# Antibody Fv variants against a Nitrososphaerota alcohol dehydrogenase

The starting design is an antibody Fv set against an alcohol dehydrogenase, possibly a single domain of it, from a Nitrososphaerota archaeon. All structures and changes in binding described here are computed, and none has been checked by experiment.

Target: MERRLRNKIFEGKNCLITGATGGLGKQIAIELAQAGCNLFLTGRDNKKLELLKKELKIKNQEIEIFYKSADLRKNEDVNDLIDMVHKKNSTIDILINCAGNFPVNPLSESRM

Starting design: VH: QVQLQESGPGLVAPSQSLSITCTVSGFSLTSYGVNWVRQPPGKGLEWLGMINRYGDAAYNSALKSRLSISKDNSKSQVFLKMNSLHTDDTARYYCARKTSSGLGYWGQGTTVTVSS VL: DIVLTQSPASLSASVGETVTITCRASGNIDDELAWYQQKQGKSPQLLVYYGDQLLDGVPSRFSGSGSGTQYSLKINSLQPDDFGSYYCQHVYDTPYTFGGGTKLEIK

Predicted structure:
């Protein structure tokens, strides 16, 4: 019952995780994947992001997983991330900021 | 258990409109989108369109002037409407739910014949 | 719109043979390519997603490969149950177009 209720709350939600390749970010991504969230992953290391996506598919094959490497201090990289989210899906339902410096306002203003 | 089931008119005259209902169970339309695909007899698969969990629809470019996709989340139903039918619109029509970059769950399809 | 060119359109092979079907995209699809099997009179069934990921329950003699604009489905050691039609599809941007299909027939 508790697992089914948790899965209903998160199932189908779109989650953006910053710092996704860090220890905390990765653990949160695993939990959200198992709960049925679609994941948008970002971090600085593109190869680590690619490996993380493959690992998460083992955890849940029914979710969508996207990634883009980004330096969140650069406006251009933040805009590119927003563009990816737009192209794949129009809304982020949950933001998990494990990087600590992600500017949240551009996402809320774009109705992402 | 994820299931999709199409229900359509069977036979429709040319120039009339087609309406097909996809009834879903085992998931919520507020969490997942639904795609429409058709297959004329002896031919390949043709993507018609989709509606996402927010109610935004996208359509096959060649057919979009004749297509409308809508849904009723509370009834777990997705609707396909096609206007101005031709005999070339004779096909088996499927609804499907997208998973991990593919259409993982399909209905059995419903055959629509467009004939005088 | 991204066009998928699938080849061959038809293919005859014997049980035990290995076959390869190809799908070429007219633009980048970022590995968002799926492969389907359709047996006569049945709904399509997803085999491969993300270009190379095999759906649970699909026999390991099926494998997907490719990147960018070039993708392949390989079937090792054909079994009688493998004959039917195969389709590729991209889900990168709408419209989510299909390839033209490949009929795989018993020689």
């Amino acid at each position: 019952m508790e697992r089914r209720l948790r899965n209903k709350i998160f199932e189908g939600k779109n989650c953006l995780i910053t710092g996704a390749t860090g220890g905390l970010g990765k653990q949160i991504a695993i939990e959200l994947a198992q709960a049925g969230c679609n994941l948008f992953l970002t971090g600085r290391d593109n190869k680590k992001l690619e490996l993380l996506k493959k690992e998460l598919k083992i955890k849940n094959q029914e979710i969508e997983i996207f990634y883009k490497s980004a330096d969140l201090r650069k406006n251009e990289d933040v805009n590119d991330l927003i563009d990816m989210v737009h192209k794949k899906n129009s809304t982020i339902d949950i933001l998990i900021n494990c990087a600590g410096n992600f500017p949240v306002n551009p996402l809320s203003e774009s109705r992402m | 258990q994820v299931q999709l089931q199409e229900s359509g008119p069977g036979l429709v005259a040319p120039s009339q409109s087609l309406s097909i209902t996809c009834t879903v169970s085992g998931f919520s339309l507020t969490s997942y989108g639904v795609n429409w695909v058709r297959q004329p007899p002896g031919k390949g698969l043709e993507w018609l369109g989709m509606i996402n969990r927010y109610g935004d629809a996208a359509y096959n470019s060649a057919l979009k002037s004749r297509l409308s996709i809508s849904k009723d989340n509370s009834k777990s139903q997705v609707f396909l409407k096609m206007n101005s039918l031709h005999t070339d619109d004779t096909a088996r029509y499927y609804c499907a739910r997208k998973t991990s970059s593919g259409l993982g769950y399909w209905g059995q399809g419903t055959t629509v014949t467009v004939s005088s | 719109d991204i066009v998928l060119t699938q080849s061959p359109a038809s293919l005859s092979a014997s049980v035990g043979e290995t076959v390869t079907i190809t799908c070429r995209a007219s633009g980048n699809i970022d590995d968002e390519l799926a492969w389907y099997q359709q047996k006569q009179g049945k709904s399509p069934q997803l085999l491969v997603y993300y270009g190379d990921q095999l759906l649970d329950g699909v026999p390991s003699r099926f494998s997907g490969s490719g990147s960018g604009t070039q993708y392949s489905l390989k079937i090792n050691s054909l079994q009688p149950d493998d004959f039917g039609s195969y389709y590729c599809q991209h889900v990168y941007d709408t419209p989510y177009t299909f390839g033209g299909g490949t009929k795989l027939e018993i020689k």

Residues are numbered sequentially along each chain, not by an antibody scheme. Heavy-chain CDR-H1 and CDR-H2 lie against target E11 to K13, T91 and D93, while CDR-H3 meets target Q61 to E64. Light-chain CDR-L2 faces target K53, K57 and Q61, and CDR-L1 and CDR-L3 reach the helical lysines K87 and K88. Each variant is built on the current lead, the best design so far, and compared with it.

Variant 1. Heavy-chain S100G replaces a CDR-H3 serine that hydrogen-bonds to the backbone of target Q61 and I63. The variant is a far better predicted binder and becomes the current lead. G100 bonds backbone to backbone with target Q61 and E62, and heavy-chain T99 gains a hydrogen bond to E62. Losing the side chain probably lets the two loops fit together more closely.

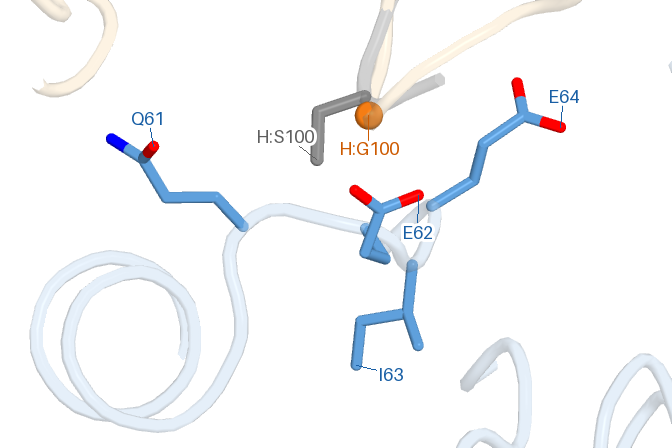
Heavy-chain S100G beside target Q61 to E64, with the old side chain gray, the new one orange and target residues blue. Only one of the repeated predictions is pictured each time, with dashes for its possible hydrogen bonds; the text goes by what most predictions agree on, which may be fewer bonds.

Variant 2. In heavy-chain R53K/D56N/T99G, the original R53 binds the target G12 backbone and forms a salt bridge with target D93. D56 has no stable contact, and T99 hydrogen-bonds to target Q61 and E62. This set is predicted to weaken binding and is dropped. Lysine keeps both of the arginine's bonds, but G99 only grazes the target and G100 loses its bond to Q61. A looser CDR-H3 may be responsible, though no substitution is isolated.

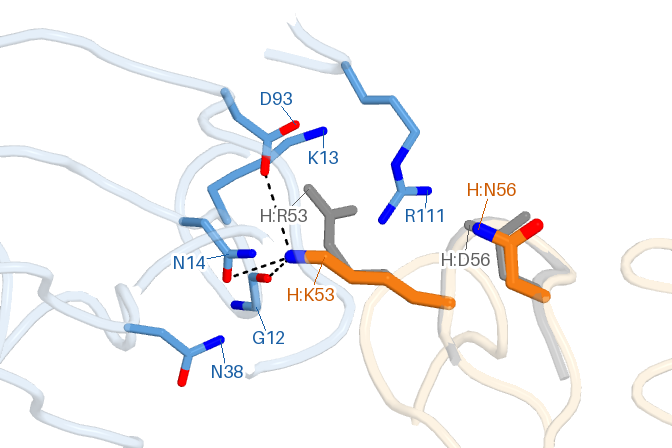
Heavy-chain R53K/D56N with target G12, K13, N14 and D93.

Variant 3. Heavy-chain G100T accompanies light-chain Y92D/D93R/T94V. G100 makes the backbone bonds described above, Y92 engages target K87 and K88, and light-chain D93 and T94 brush target K87 and N89. The variant ranks far lower. T100 loses the backbone pairing, and R93 puts a positive charge beside K87. Either could outweigh the new salt bridges from D92 to both lysines.

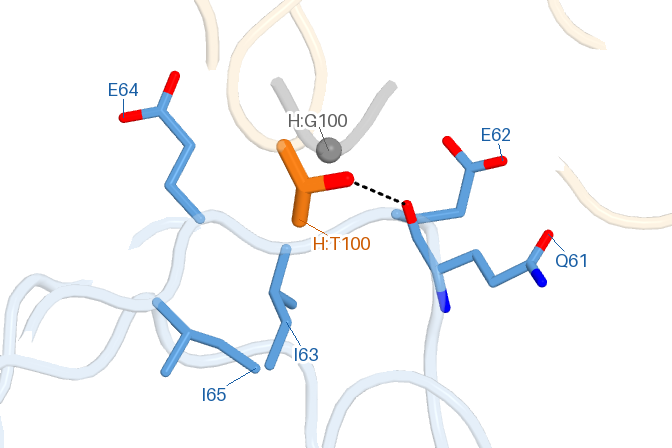
Heavy-chain G100T beside target Q61 to I65.

Variant 4. Heavy-chain Y54D/T99G is combined with light-chain Y50E/Q53N. Y54 hydrogen-bonds to target N14, T91 and D93, and T99 to target Q61 and E62. Y50 rests against target K53 and K57, with Q53 just reaching K57. The combination is expected to enhance affinity, and all four substitutions carry forward. E50 forms salt bridges with both lysines, while the other new residues make little or no contact. An acid suits that patch, but the gain cannot be assigned to any one change.

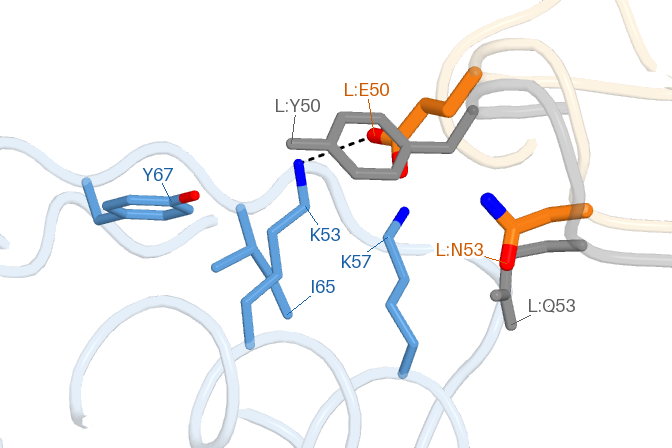
Light-chain Y50E/Q53N with target K53 and K57.

Variant 5. Heavy-chain D56N removes the charge from a CDR-H2 residue with no lasting target contact. Predicted binding is essentially unchanged, so the current lead stays. The asparagine also makes no contact, which probably explains why the charge matters little.

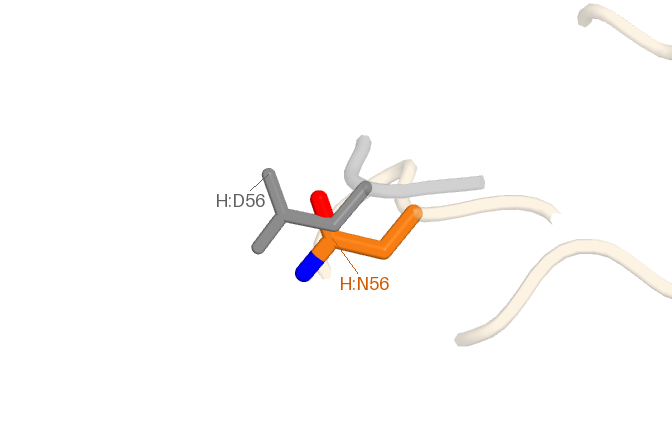
Heavy-chain D56N, with no target residue near enough to draw.

Variant 6. Heavy-chain D54S joins light-chain D56Y/D93W. D54 skims target T91, the backbone of light-chain D56 bonds to target Q61, and light-chain D93 lies against target K87. The result is a poorer predicted binder. S54 is out of contact, Y56 keeps the Q61 bond and adds one to the target I58 backbone, and W93 still meets K87. These contacts do not explain the decline, although losing acids near a lysine-rich surface may contribute.

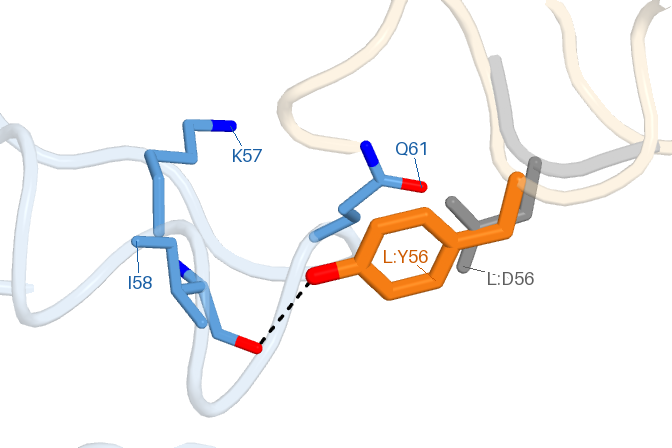
Light-chain D56Y with target K57, I58 and Q61.

Variant 7. Light-chain T94V changes a CDR-L3 threonine that has no steady hold on the target. It ranks about level with the current lead and is not kept. Valine is similar in size and likewise makes no stable contact here.

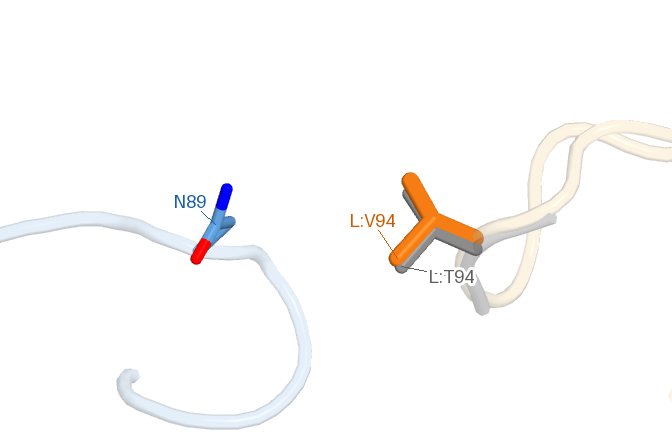
Light-chain T94V near target N89.

Variant 8. Heavy-chain R53E/G99N comes with light-chain D93Q. R53 binds target G12 and D93, G99 grazes target E62, and light-chain D93 rests on target K87. The variant is expected to be a much weaker binder. E53 hydrogen-bonds to target N14 but loses both of the arginine's bonds, N99 presses against E62, and Q93 hardly reaches K87. Reversing the charge opposite target D93 is a likely cause.

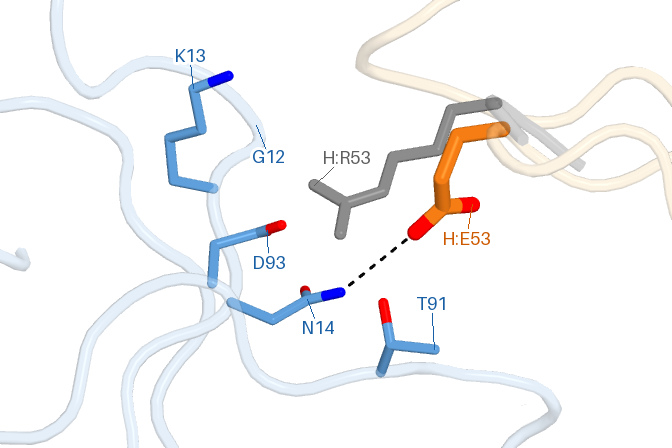
Heavy-chain R53E with target G12, N14 and D93.

Variant 9. Heavy-chain S31R/D54S/Y105I alters all three heavy-chain CDRs. S31 hydrogen-bonds to the target E11 backbone, D54 skims target T91, and Y105 both packs against and hydrogen-bonds to target E62. This is predicted to weaken binding greatly. R31 bonds to the backbone of target I9 and E11 but sits near the positive K13, while S54 and I105 lose contact. Both the repulsion and the lost hold on E62 may contribute.

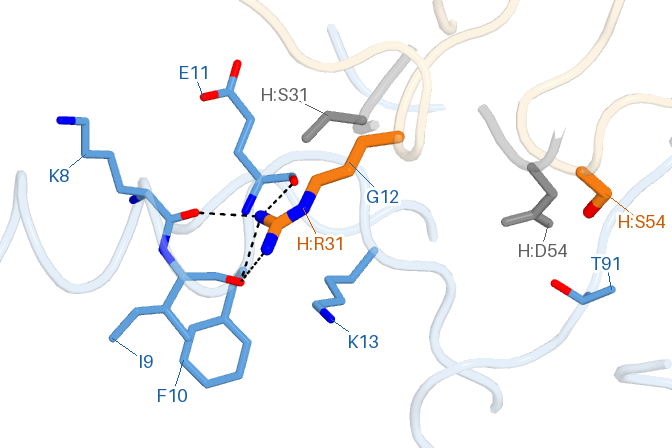
Heavy-chain S31R/D54S with target I9, E11, K13 and T91.

Variant 10. Heavy-chain Y32V/Y105D and light-chain Y92R replace tyrosines that pack against and hydrogen-bond to target E11, E62 and K87, respectively. The variant ranks far below the current lead. V32 and D105 no longer reach the target, and R92 keeps a backbone bond to target K88 while bringing a like charge close to it. The tyrosines probably matter because each offers both a broad ring and a hydroxyl, though their separate shares are unknown.

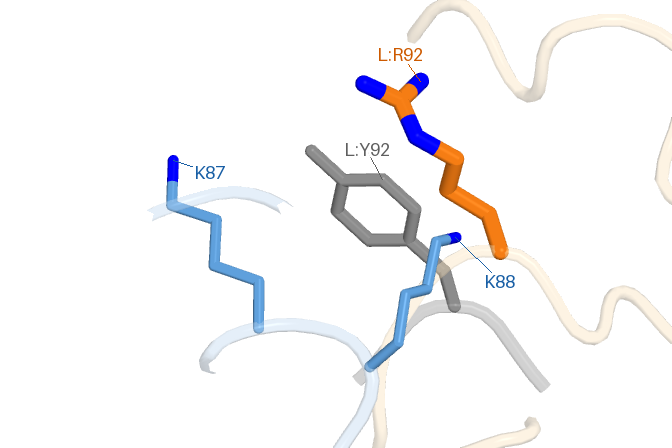
Light-chain Y92R with target K87 and K88.

Variant 11. Heavy-chain S31F puts an aromatic ring in place of the serine bonded to the target E11 backbone. It is expected to reduce affinity. F31 settles against target G12 and K13, but that bond disappears, heavy-chain Y32 lets go of E11, and heavy-chain R53 loses its bond to G12. The bulky ring appears to disturb its neighbors' polar contacts.

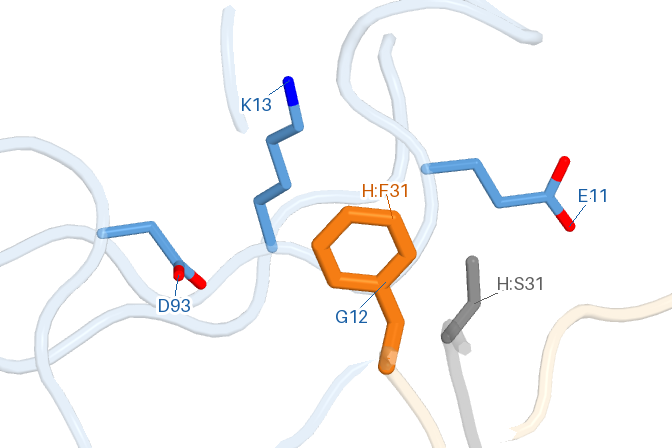
Heavy-chain S31F with target E11, G12 and K13.

Variant 12. Heavy-chain Y32I/D54N is paired with light-chain E32L. Y32 holds target E11, D54 lightly touches target T91, and E32 forms a salt bridge with target K88. The variant is expected to be a weaker binder. I32 and N54 make no stable contact, and L32 lies against target F66. That hydrophobic contact seems not to repay the lost polar ones.

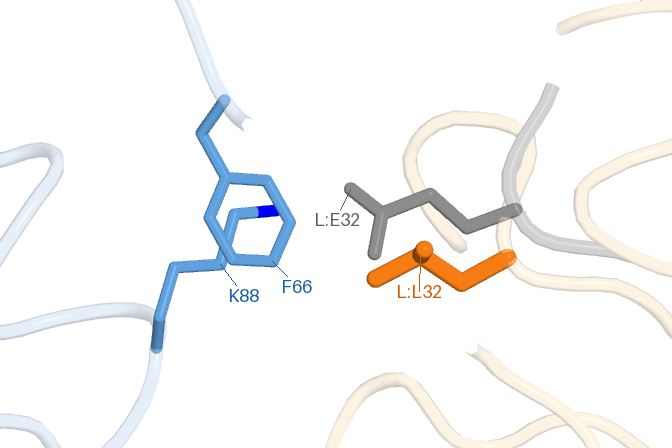
Light-chain E32L with target F66 and K88.

Variant 13. Heavy-chain R53K is combined with light-chain D93E/T94V. R53 binds target G12 and D93, light-chain D93 rests on target K87, and T94 has no steady contact. The set is predicted to strengthen binding and becomes the current lead. Heavy-chain K53 keeps the salt bridge, and E93 stays against K87. V94 now bonds backbone to backbone with K87 and packs against target N89, which heavy-chain M50 and D56 also engage. Since T94V alone was neutral and R53K appeared in a poorer variant, the closer fit around N89 may depend on the combination.

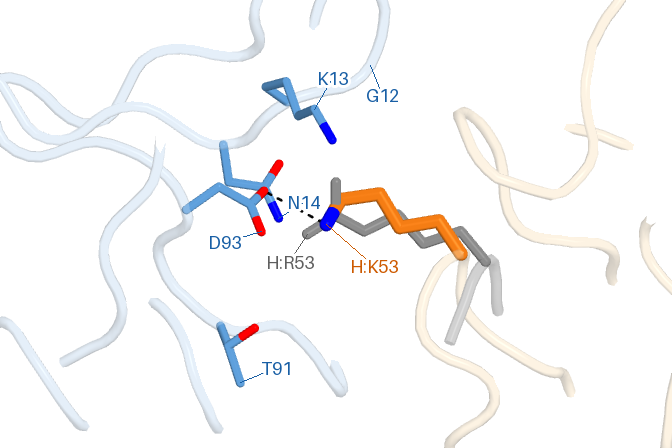
Heavy-chain R53K with target G12, K13 and D93.

Variant 14. Heavy-chain R97I replaces the CDR-H3 arginine that forms a salt bridge with target E62. This single change gives a far poorer predicted binder. Isoleucine makes no contact, and heavy-chain K98 and Y105 lose their packing against target E64 and E62. The salt bridge probably anchors the surrounding loop as well.

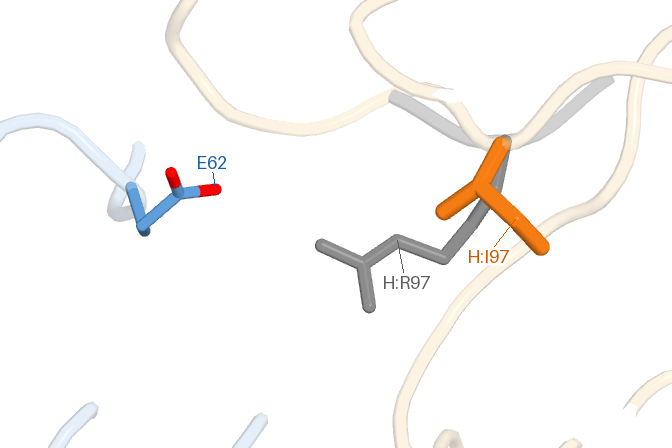
Heavy-chain R97I with target E62.

Variant 15. Light-chain E50Y/Y92L/E93D/V94P changes the glutamate paired with target K53 and K57, along with the CDR-L3 stretch that holds target K87, K88 and N89. It is expected to reduce affinity sharply. Y50 lies against target K53 and K54, and light-chain D93 forms a salt bridge with K88, but L92 loses K87 and P94 only brushes it. Heavy-chain packing on N89 also disappears. Proline has no backbone NH to donate and may help undo the fit around this loop.

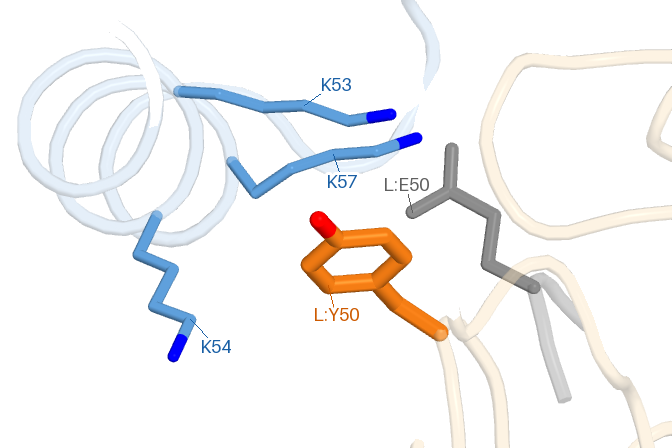
Light-chain E50Y with target K53, K54 and K57.

Variant 16. Light-chain E50Y, now alone, replaces the glutamate that forms salt bridges with target K53 and K57. Predicted binding stays about the same, and E50 is retained. Tyrosine packs along both lysines and hydrogen-bonds to the target I65 backbone, while light-chain N53 gains a bond to K57. These contacts apparently compensate, which points to the CDR-L3 changes as the trouble in variant 15.

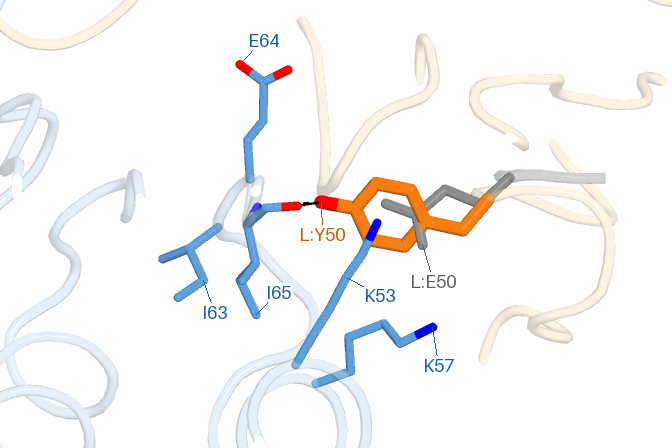
Light-chain E50Y with target K53, K57 and I65.

Variant 17. Light-chain G51A adds a methyl group at a CDR-L2 position with no stable target contact. The variant ranks about the same and is not adopted. Alanine also stays clear of the target, and light-chain V94 loses its packing on target N89 at no evident cost.

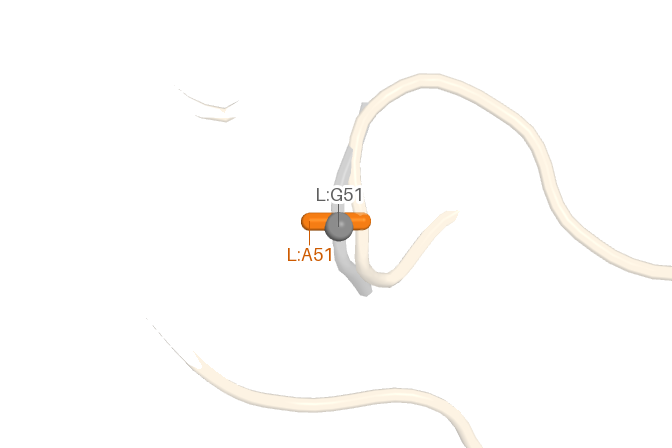
Light-chain G51A, with no target residue near enough to draw.

Variant 18. Heavy-chain M50S shortens the CDR-H2 methionine that lies against target N89. It is predicted to weaken binding. Serine does not reach the target, and heavy-chain D56 and A58 lose N89 too. The long methionine probably helps form the surface that seats this residue.

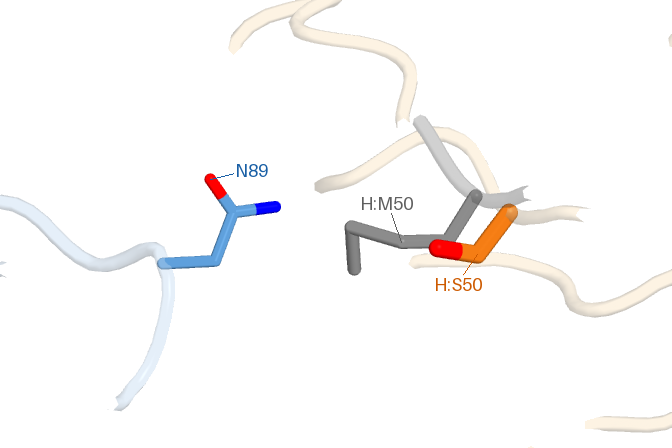
Heavy-chain M50S near target N89.

The best design overall is variant 13, a far better predicted binder than the start, with a confidently modelled interface. It carries heavy-chain R53K/Y54D/T99G/S100G and light-chain Y50E/Q53N/D93E/T94V.

Final design: VH: QVQLQESGPGLVAPSQSLSITCTVSGFSLTSYGVNWVRQPPGKGLEWLGMINKDGDAAYNSALKSRLSISKDNSKSQVFLKMNSLHTDDTARYYCARKGGSGLGYWGQGTTVTVSS VL: DIVLTQSPASLSASVGETVTITCRASGNIDDELAWYQQKQGKSPQLLVYEGDNLLDGVPSRFSGSGSGTQYSLKINSLQPDDFGSYYCQHVYEVPYTFGGGTKLEIK

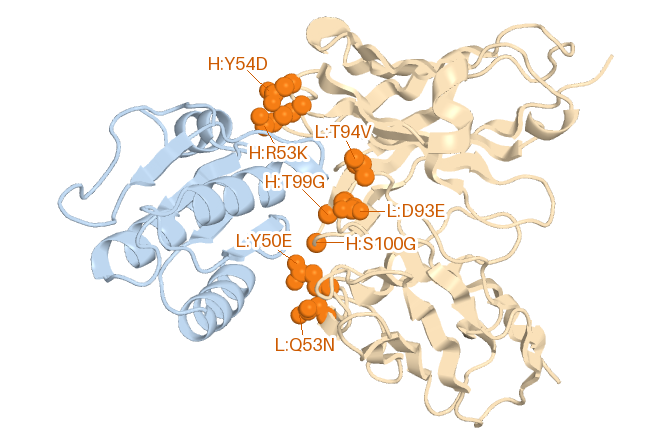
The final complex, with the target pale blue, the binder pale orange and side chains that differ from the start as orange spheres.

The predictions favor a binder that meets this target's charged loops with opposite charges and well-placed tyrosines. At target E62 and E64, that means heavy-chain R97, K98 and Y105, with glycine at position 100. The strongest evidence from single substitutions is for R97 and G100. Target E11 suits a small polar residue at heavy-chain 31 and tyrosine at 32, and target D93 suits lysine or arginine at heavy-chain 53.

Around target K87 to N89, the predictions favor light-chain E32, Y92, E93 and V94, supported by a long hydrophobic side chain at heavy-chain 50. Target K53 and K57 accept either glutamate or tyrosine at light-chain 50. They argue against removing heavy-chain R97, adding bulk at heavy-chain 31 or shortening heavy-chain M50. Combined variants also caution against losing the contact tyrosines, putting an acid at heavy-chain 53, and placing proline at light-chain 94 or positive charges beside target K13, K87 and K88.